Scientist: How does a nanobody grip a surface that mixes greasy side chains, charges and exposed loop backbone? Our target is an addiction module antidote protein of the HigA family, from Pseudomonadota.

Target: MMHNPPHPGELLRDEVIGALDLSVTEAASRLAMSRVALSRVLNGKAGISPDLAVRLEQAGASTARAWLAMQANYDLWCAMQHKQPPVRRLQDATDETGTADAYGHA

Starting nanobody, numbered sequentially: QVQLVESGGGLVQAGGSLRLSCAASGSSSRIGSFGWYRQAPGKQRDFLAVIYSAGYAYYADSVKGRFTISRDNAKNTAYLQMNSLKVEDTAVYYCAAKLSFFSEKEYWGQGTQVTVSS

This is the structural model for those sequences.
């Protein structure tokens, strides 16, 4: 698991769009999306959706799976930095019996 | 076409430090990203760190706080500063590089041995 990964929108902004010296407006046009929607992604206000990831691959920028993996790593890291409420096991654990430790048969 | 040469490996005592370098040659443009990986005998190659041209750097949990990746864009060179070394860090360390997000080709160095003795 990556530690403190970037928001993938920042990589898209700086390492893809910025590397090509494209305006946000022109990049949005080529990705078939509104400038406002793209700007939110580039500023870390929205994640890279599966649709955007597919379009990035079709546009020649990495693969859809790579973009989605980067997004998932970021989202997981953020969730792990927050305190969660008390969580109870979904499975009632009892090591001495099989009645509470359900495998996919119960 | 792009060649990566790692250096700085060697023998070091546990708790010590070592700095690896990865020099890229054969590219007329800035390298998009450098990555460091390692492989211990009988194990799969593990990701350690990556740094992008704008300076974003990311680490595997296993080395966070002990290892620091950096780069000198003018020299097309990446570095891995390794502190608080443990015997478990013993491995061949590899540098990898990609030219950009538009290139799927990944270049690899020959590796440099790091041995941490107790």
């Amino acid at each position: 698991m990556m530690h403190n990964p970037p928001h993938p929108g920042e990589l898209l902004r700086d390492e893809v769009i910025g590397a090509l010296d494209l305006s946000v407006t022109e990049a949005a046009s080529r990705l078939a999306m509104s400038r406002v929607a793209l700007s939110r992604v580039l500023n870390g206000k929205a994640g890279i959706s599966p649709d955007l990831a597919v379009r990035l691959e079709q546009a020649g920028a990495s693969t859809a799976r790579a973009w989605l993996a980067m997004q998932a790593n970021y989202d997981l890291w953020c969730a792990m930095q927050h305190k969660q409420p008390p969580v109870r096991r979904l499975q009632d654990a009892t090591d001495e019996t099989g009645t509470a430790d359900a495998y996919g048969h119960a | 076409q792009v060649q990566l040469v790692e250096s700085g490996g060697g023998l070091v005592q546990a708790g010590g430090s070592l700095r690896l370098s990865c020099a890229a040659s054969g590219s007329s443009s800035r390298i998009g990203s450098f990555g460091w990986y390692r492989q211990a005998p009988g194990k799969q190659r593990d990701f350690l760190a990556v740094i992008y041209s704008a300076g974003y750097a990311y680490y595997a949990d296993s080395v966070k706080g002990r290892f620091t990746i950096s780069r000198d864009n003018a020299k097309n060179t990446a570095y891995l500063q390794m502190n608080s070394l443990k015997v478990e860090d013993t491995a061949v360390y590899y540098c990898a590089a990609k030219l950009s997000f538009f290139s799927e080709k990944e270049y690899w160095g020959q590796g440099t041995q790091v041995t941490v003795s107790s």

Colleague: It needs to cover the nonpolar patches while giving buried polar groups partners. All structures and binding outcomes here are computed, not measured.

Scientist: Take F101L with F102R, in the binder's CDR3. Phe101 packs against target Leu11, Glu15, Val16 and Trp67, and Phe102 against Val16, Leu20, Gly60 and Ala61. Does the hold change?

Colleague: It is predicted to weaken greatly, leaving no reliable pose. Losing both rings and adding charge probably suits this greasy patch poorly.

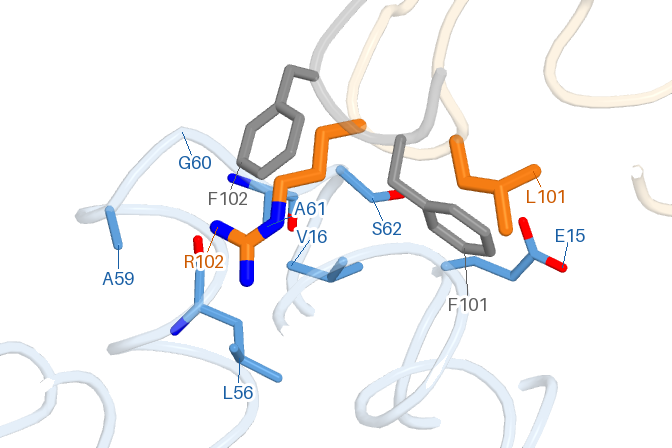
F101L and F102R overlaid on the earlier pose near target Val16 and Ser62, with old side chains gray, new ones orange and target residues blue. These views use one predicted model apiece and draw its polar contacts as dashes; only those that persist from model to model count as bonds in the text.

Scientist: Try Y56W with F101Y. In CDR2, Tyr56 contacts target Glu10 and Leu11 and hydrogen-bonds to Arg13 and Asp14, while Phe101 lies against Trp67. Tighter or looser?

Colleague: Far looser in the prediction, with no dependable placement. Either the larger ring or a buried hydroxyl could be responsible.

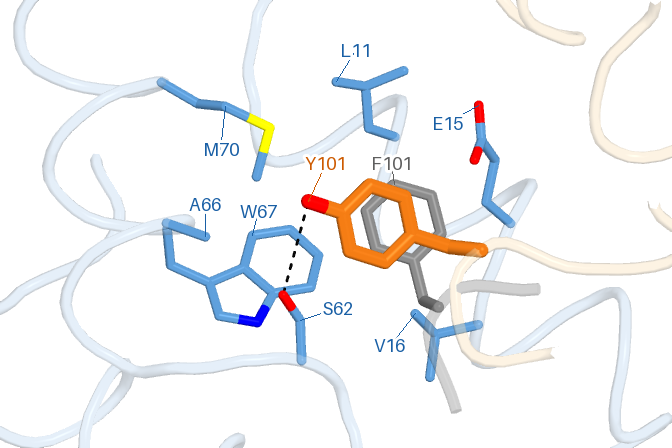
F101Y beside target Leu11, Val16 and Trp67.

Scientist: Next are S53T and F102I. CDR2's Ser53 hydrogen-bonds to target Glu15, and Phe102 covers Val16 and Leu20. Gain, loss or neutral?

Colleague: A large predicted loss, with the pose uncertain. Both replacements branch near the backbone, which may fit awkwardly.

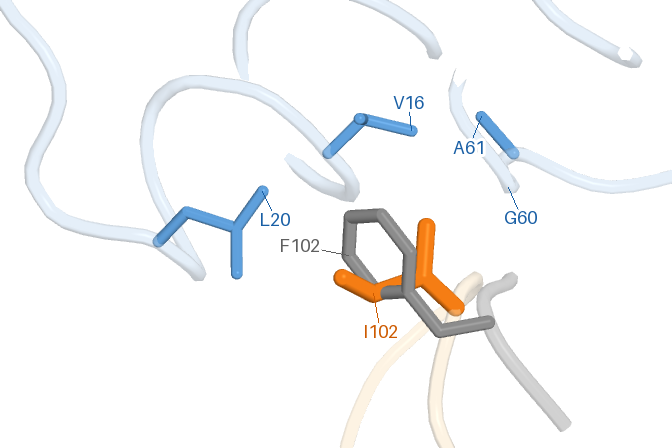
F102I beside target Val16 and Leu20.

Scientist: CDR1's Gly32 just grazes target Glu15. Is G32Y predicted to bind better?

Colleague: No, far worse, and no convincing pose emerges. There may be no room for a ring, or the loop may need glycine's flexibility.

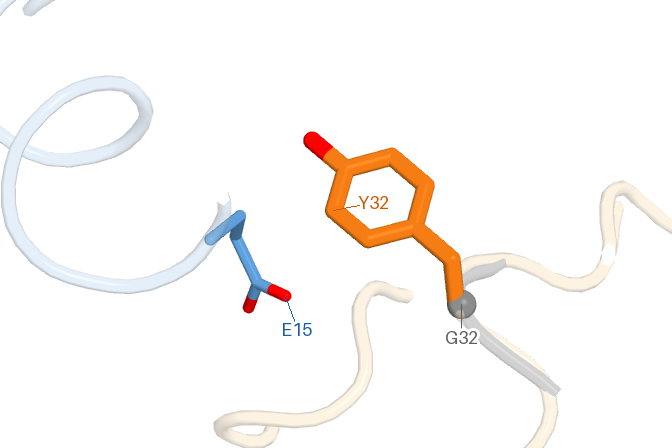
G32Y overlaid on the earlier pose near target Glu15.

Scientist: In CDR2, Tyr58 rests on target Met2, Pro5 and Pro6, and Tyr59 pairs backbones with His3. Suppose I claim Y58Q with Y59D binds better.

Colleague: I disagree, as the prediction is about equal. Gln58 keeps Met2 and Pro5, Tyr56 picks up Pro6, and Asp59 retains the backbone bond. Neither ring seems essential.

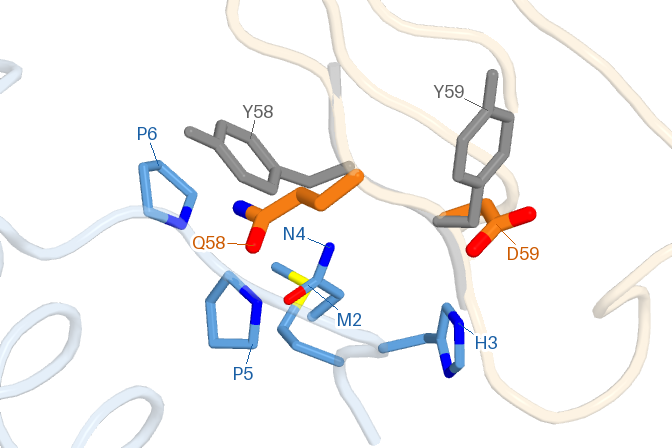
Y58Q and Y59D along target Met2 to Pro6.

Scientist: What if we swap in Y52R and F102L? CDR2's Tyr52 leans on target Leu11 and Glu15, and Phe102 on Val16 and Leu20.

Colleague: The modelled hold is much weaker, with no trustworthy pose. Arginine might pair with Glu15, but two packing rings disappear, and either could matter.

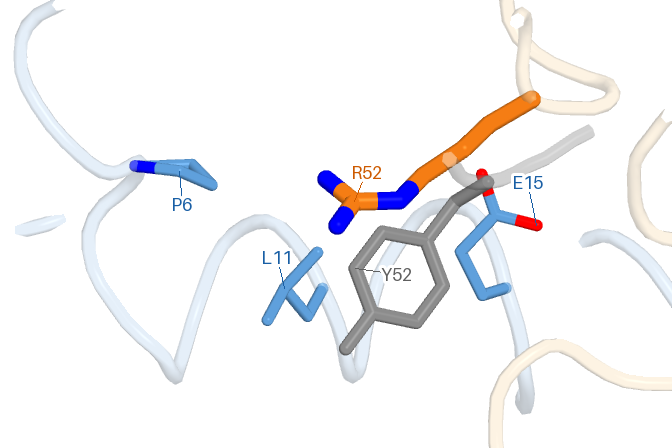
Y52R near target Pro6, Leu11 and Glu15.

Scientist: Does Y58D alone, replacing the ring on target Met2 and the prolines, tighten or loosen binding?

Colleague: It is predicted to loosen it greatly, and the placement becomes unreliable. A short, charged side chain probably pays heavily to shed water against these nonpolar residues.

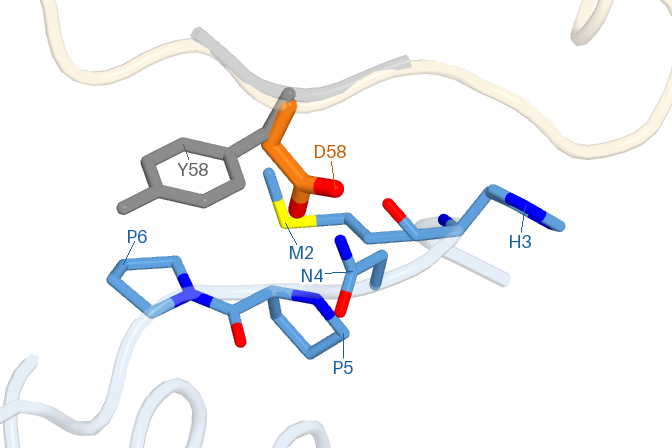
Y58D overlaid on the earlier pose near target Met2, Pro5 and Pro6.

Scientist: How would you label V50P with F101N? CDR2's Val50 brushes target Met2, while Phe101 nestles among Leu11, Val16 and Trp67.

Colleague: A large computed loss, without a credible pose. Proline may distort the strand, or asparagine may be too small and polar for that pocket.

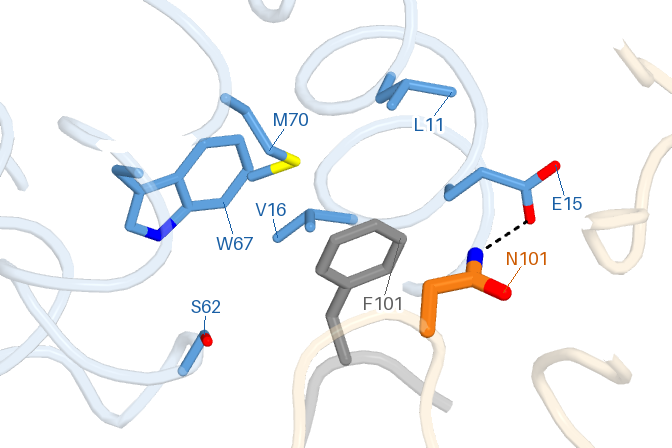
F101N near target Leu11, Val16 and Trp67.

Scientist: Y56Q replaces the tyrosine touching target Glu10, Leu11, Arg13 and Asp14. Is this mutant predicted to be the better binder?

Colleague: Yes, and it becomes the best design so far. Gln56 keeps only the Leu11 packing and the Asp14 hydrogen bond. A flexible polar residue may suit this charged edge, though the contacts don't explain the gain.

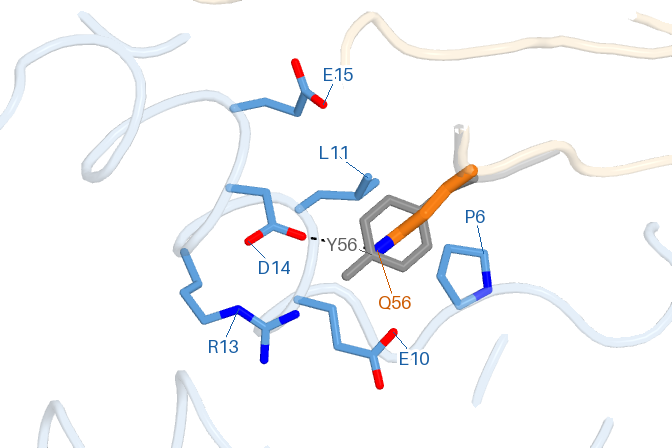
Y56Q near target Glu10, Leu11, Arg13 and Asp14.

Scientist: Building on that, say G32A with Q56R binds better. Gly32 skims target Glu15, and Gln56 touches Leu11 and Asp14. Agree?

Colleague: No, it is predicted to bind worse. Ala32 still hardly reaches Glu15. Arg56 forms salt bridges with Glu10 and Asp14, but approaches the target's positive Arg13.

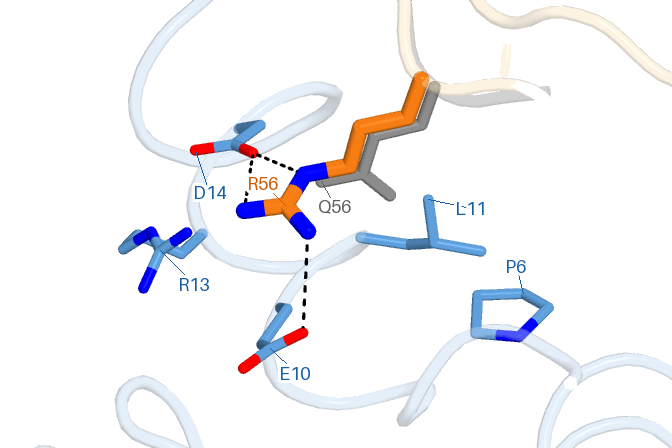
Q56R near target Glu10, Arg13 and Asp14.

Scientist: With only Q56R replacing that glutamine on target Leu11 and Asp14, is the hold any different?

Colleague: Not really, in the prediction, so Gln56 stays. The same salt bridges form, perhaps offset by repulsion from Arg13. That points to Ala32 as the previous mutant's problem.

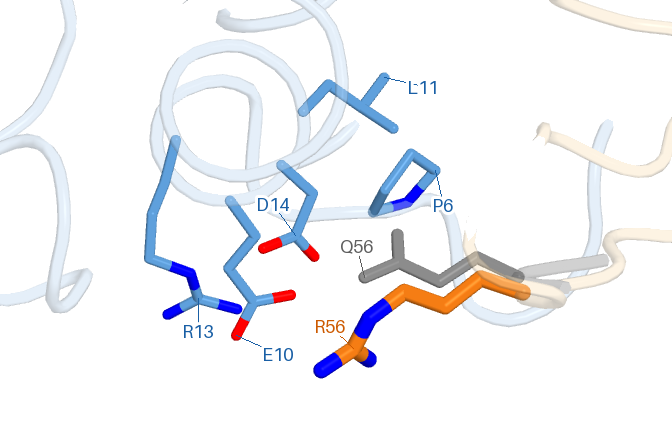
Q56R beside target Pro6, Glu10, Arg13 and Asp14.

Scientist: Consider A54K with S100W. CDR2's Ala54 bonds to target Glu15 through its backbone, and CDR3's Ser100 has no steady contact. Tighter or looser?

Colleague: Predicted tighter, so both join the best design so far. Lys54 keeps that bond and packs on Asp14, while Trp100 covers Ala19 and Leu20. Phe101 gains Met70 and Phe102 gains Ser62, although the Gln56–Asp14 and Phe101–Ser62 hydrogen bonds go. Broader packing probably helps, but neither replacement can take sole credit.

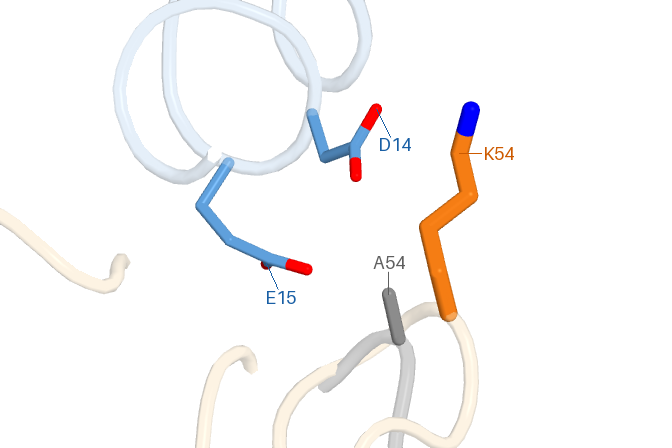
A54K beside target Asp14 and Glu15.

Scientist: Y59L changes the residue pairing backbones with target His3. Gain, loss or neutral?

Colleague: A predicted loss. Leu59 only brushes Met2 and His3, and the backbone bond disappears. Aspartate preserved it, so backbone positioning may matter more than the ring.

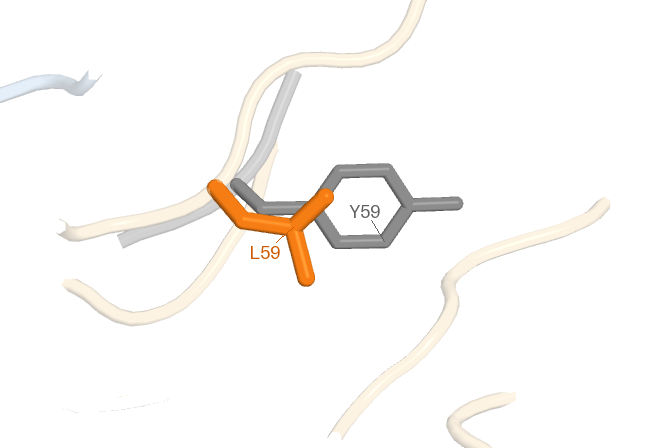
Y59L, with no target residue close enough to draw.

Scientist: Phe102 now lies against target Val16, Leu20, Ala61 and Ser62. Is F102I alone predicted to improve binding?

Colleague: No, it comes out far worse. Ile102 shifts to Ser62, Trp67 and Met70, and Phe101 loses Val16, which Trp100 picks up. The flat ring apparently keeps the loop seated in a way that nonpolar character alone cannot.

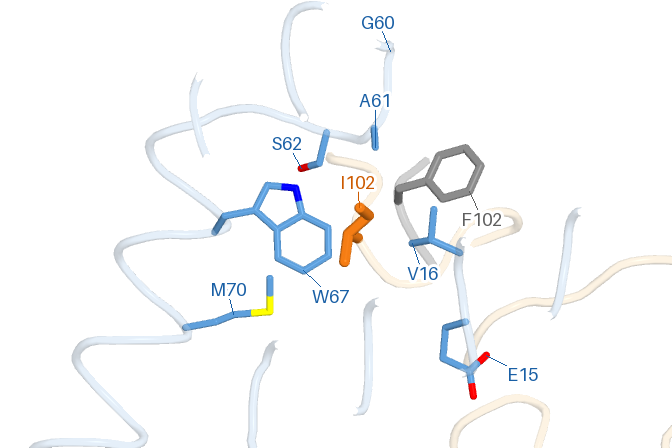
F102I near target Val16, Ser62, Trp67 and Met70.

Scientist: Gln56 now scarcely touches target Asp14, and Tyr58 sits on Met2 and Pro6. I claim Q56R with Y58V binds better.

Colleague: Agreed, it is predicted to bind far better and becomes the best design so far. Val58 keeps both contacts. Arg56 packs on Pro6 and forms a salt bridge with Glu10, still near Arg13. Arginine was neutral earlier, so valine may give it room, but the surrounding design has changed too.

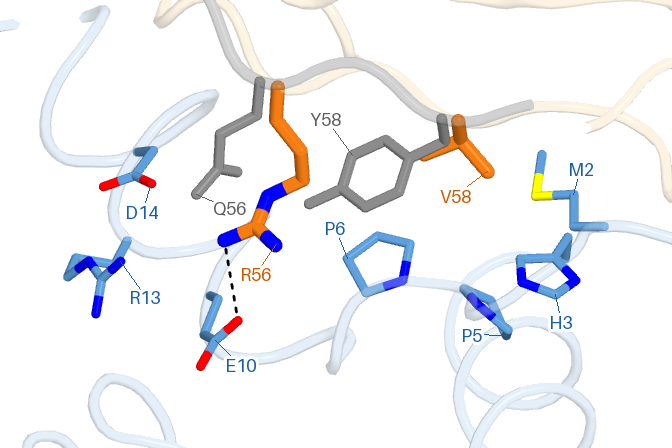
Y58V and Q56R near target Met2, Pro6, Glu10 and Arg13.

Scientist: Would F34Y with S53R change the hold? CDR1's Phe34 has no steady contact, and Ser53 hydrogen-bonds to target Glu15 by backbone and side chain.

Colleague: The predicted hold is about the same, so neither is kept. Tyr34 still makes no lasting contact. Arg53 keeps the backbone bond and reaches Ala19, and Lys54 gains a salt bridge with Asp14, perhaps just compensating for serine's lost side-chain bond.

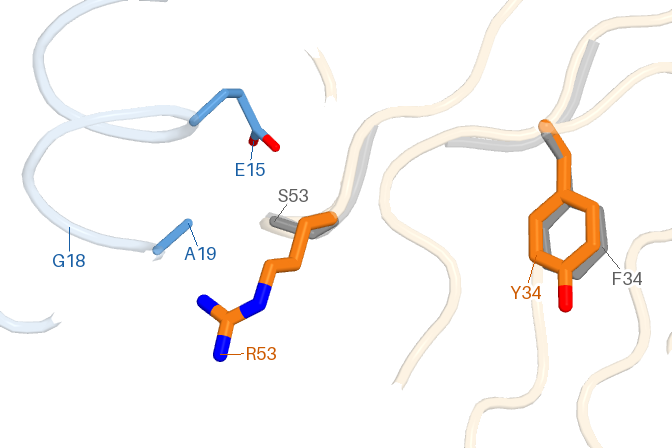
S53R and F34Y with target Glu15, Gly18 and Ala19.

Scientist: Which design is best overall?

Colleague: The one carrying A54K, Y56R, Y58V and S100W. It has a confidently modelled interface and is predicted to bind far better than the start.

Final nanobody: QVQLVESGGGLVQAGGSLRLSCAASGSSSRIGSFGWYRQAPGKQRDFLAVIYSKGRAVYADSVKGRFTISRDNAKNTAYLQMNSLKVEDTAVYYCAAKLWFFSEKEYWGQGTQVTVSS

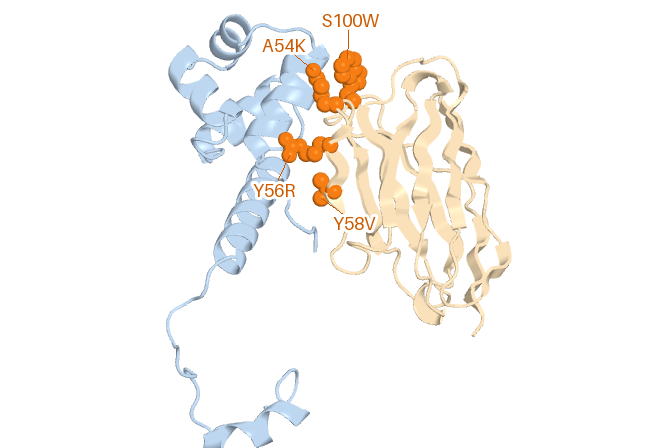
The final complex, with target pale blue, binder pale orange and changed side chains as orange spheres.

Scientist: So what does this target want?

Colleague: The predictions favor binder Phe101 and Phe102 on the target's nonpolar patch around Leu11, Val16, Leu20 and Trp67, with Trp100 extending the cover to Ala19. The evidence is clearest for Phe102, since Phe101 only changes alongside other residues. In CDR2, they favor retaining Tyr52 on Leu11 and the hydrogen bonds from positions 53 and 54 to Glu15, with Lys54 beside Asp14. Arg56 near Glu10 does best alongside compact, nonpolar Val58 on Met2 and Pro6. The backbones of binder residues 59 and 61 should stay paired with target His3 and Met1. The predictions disfavor enlarging Gly32, aspartate at 58, leucine at 59 and giving up the ring at 102.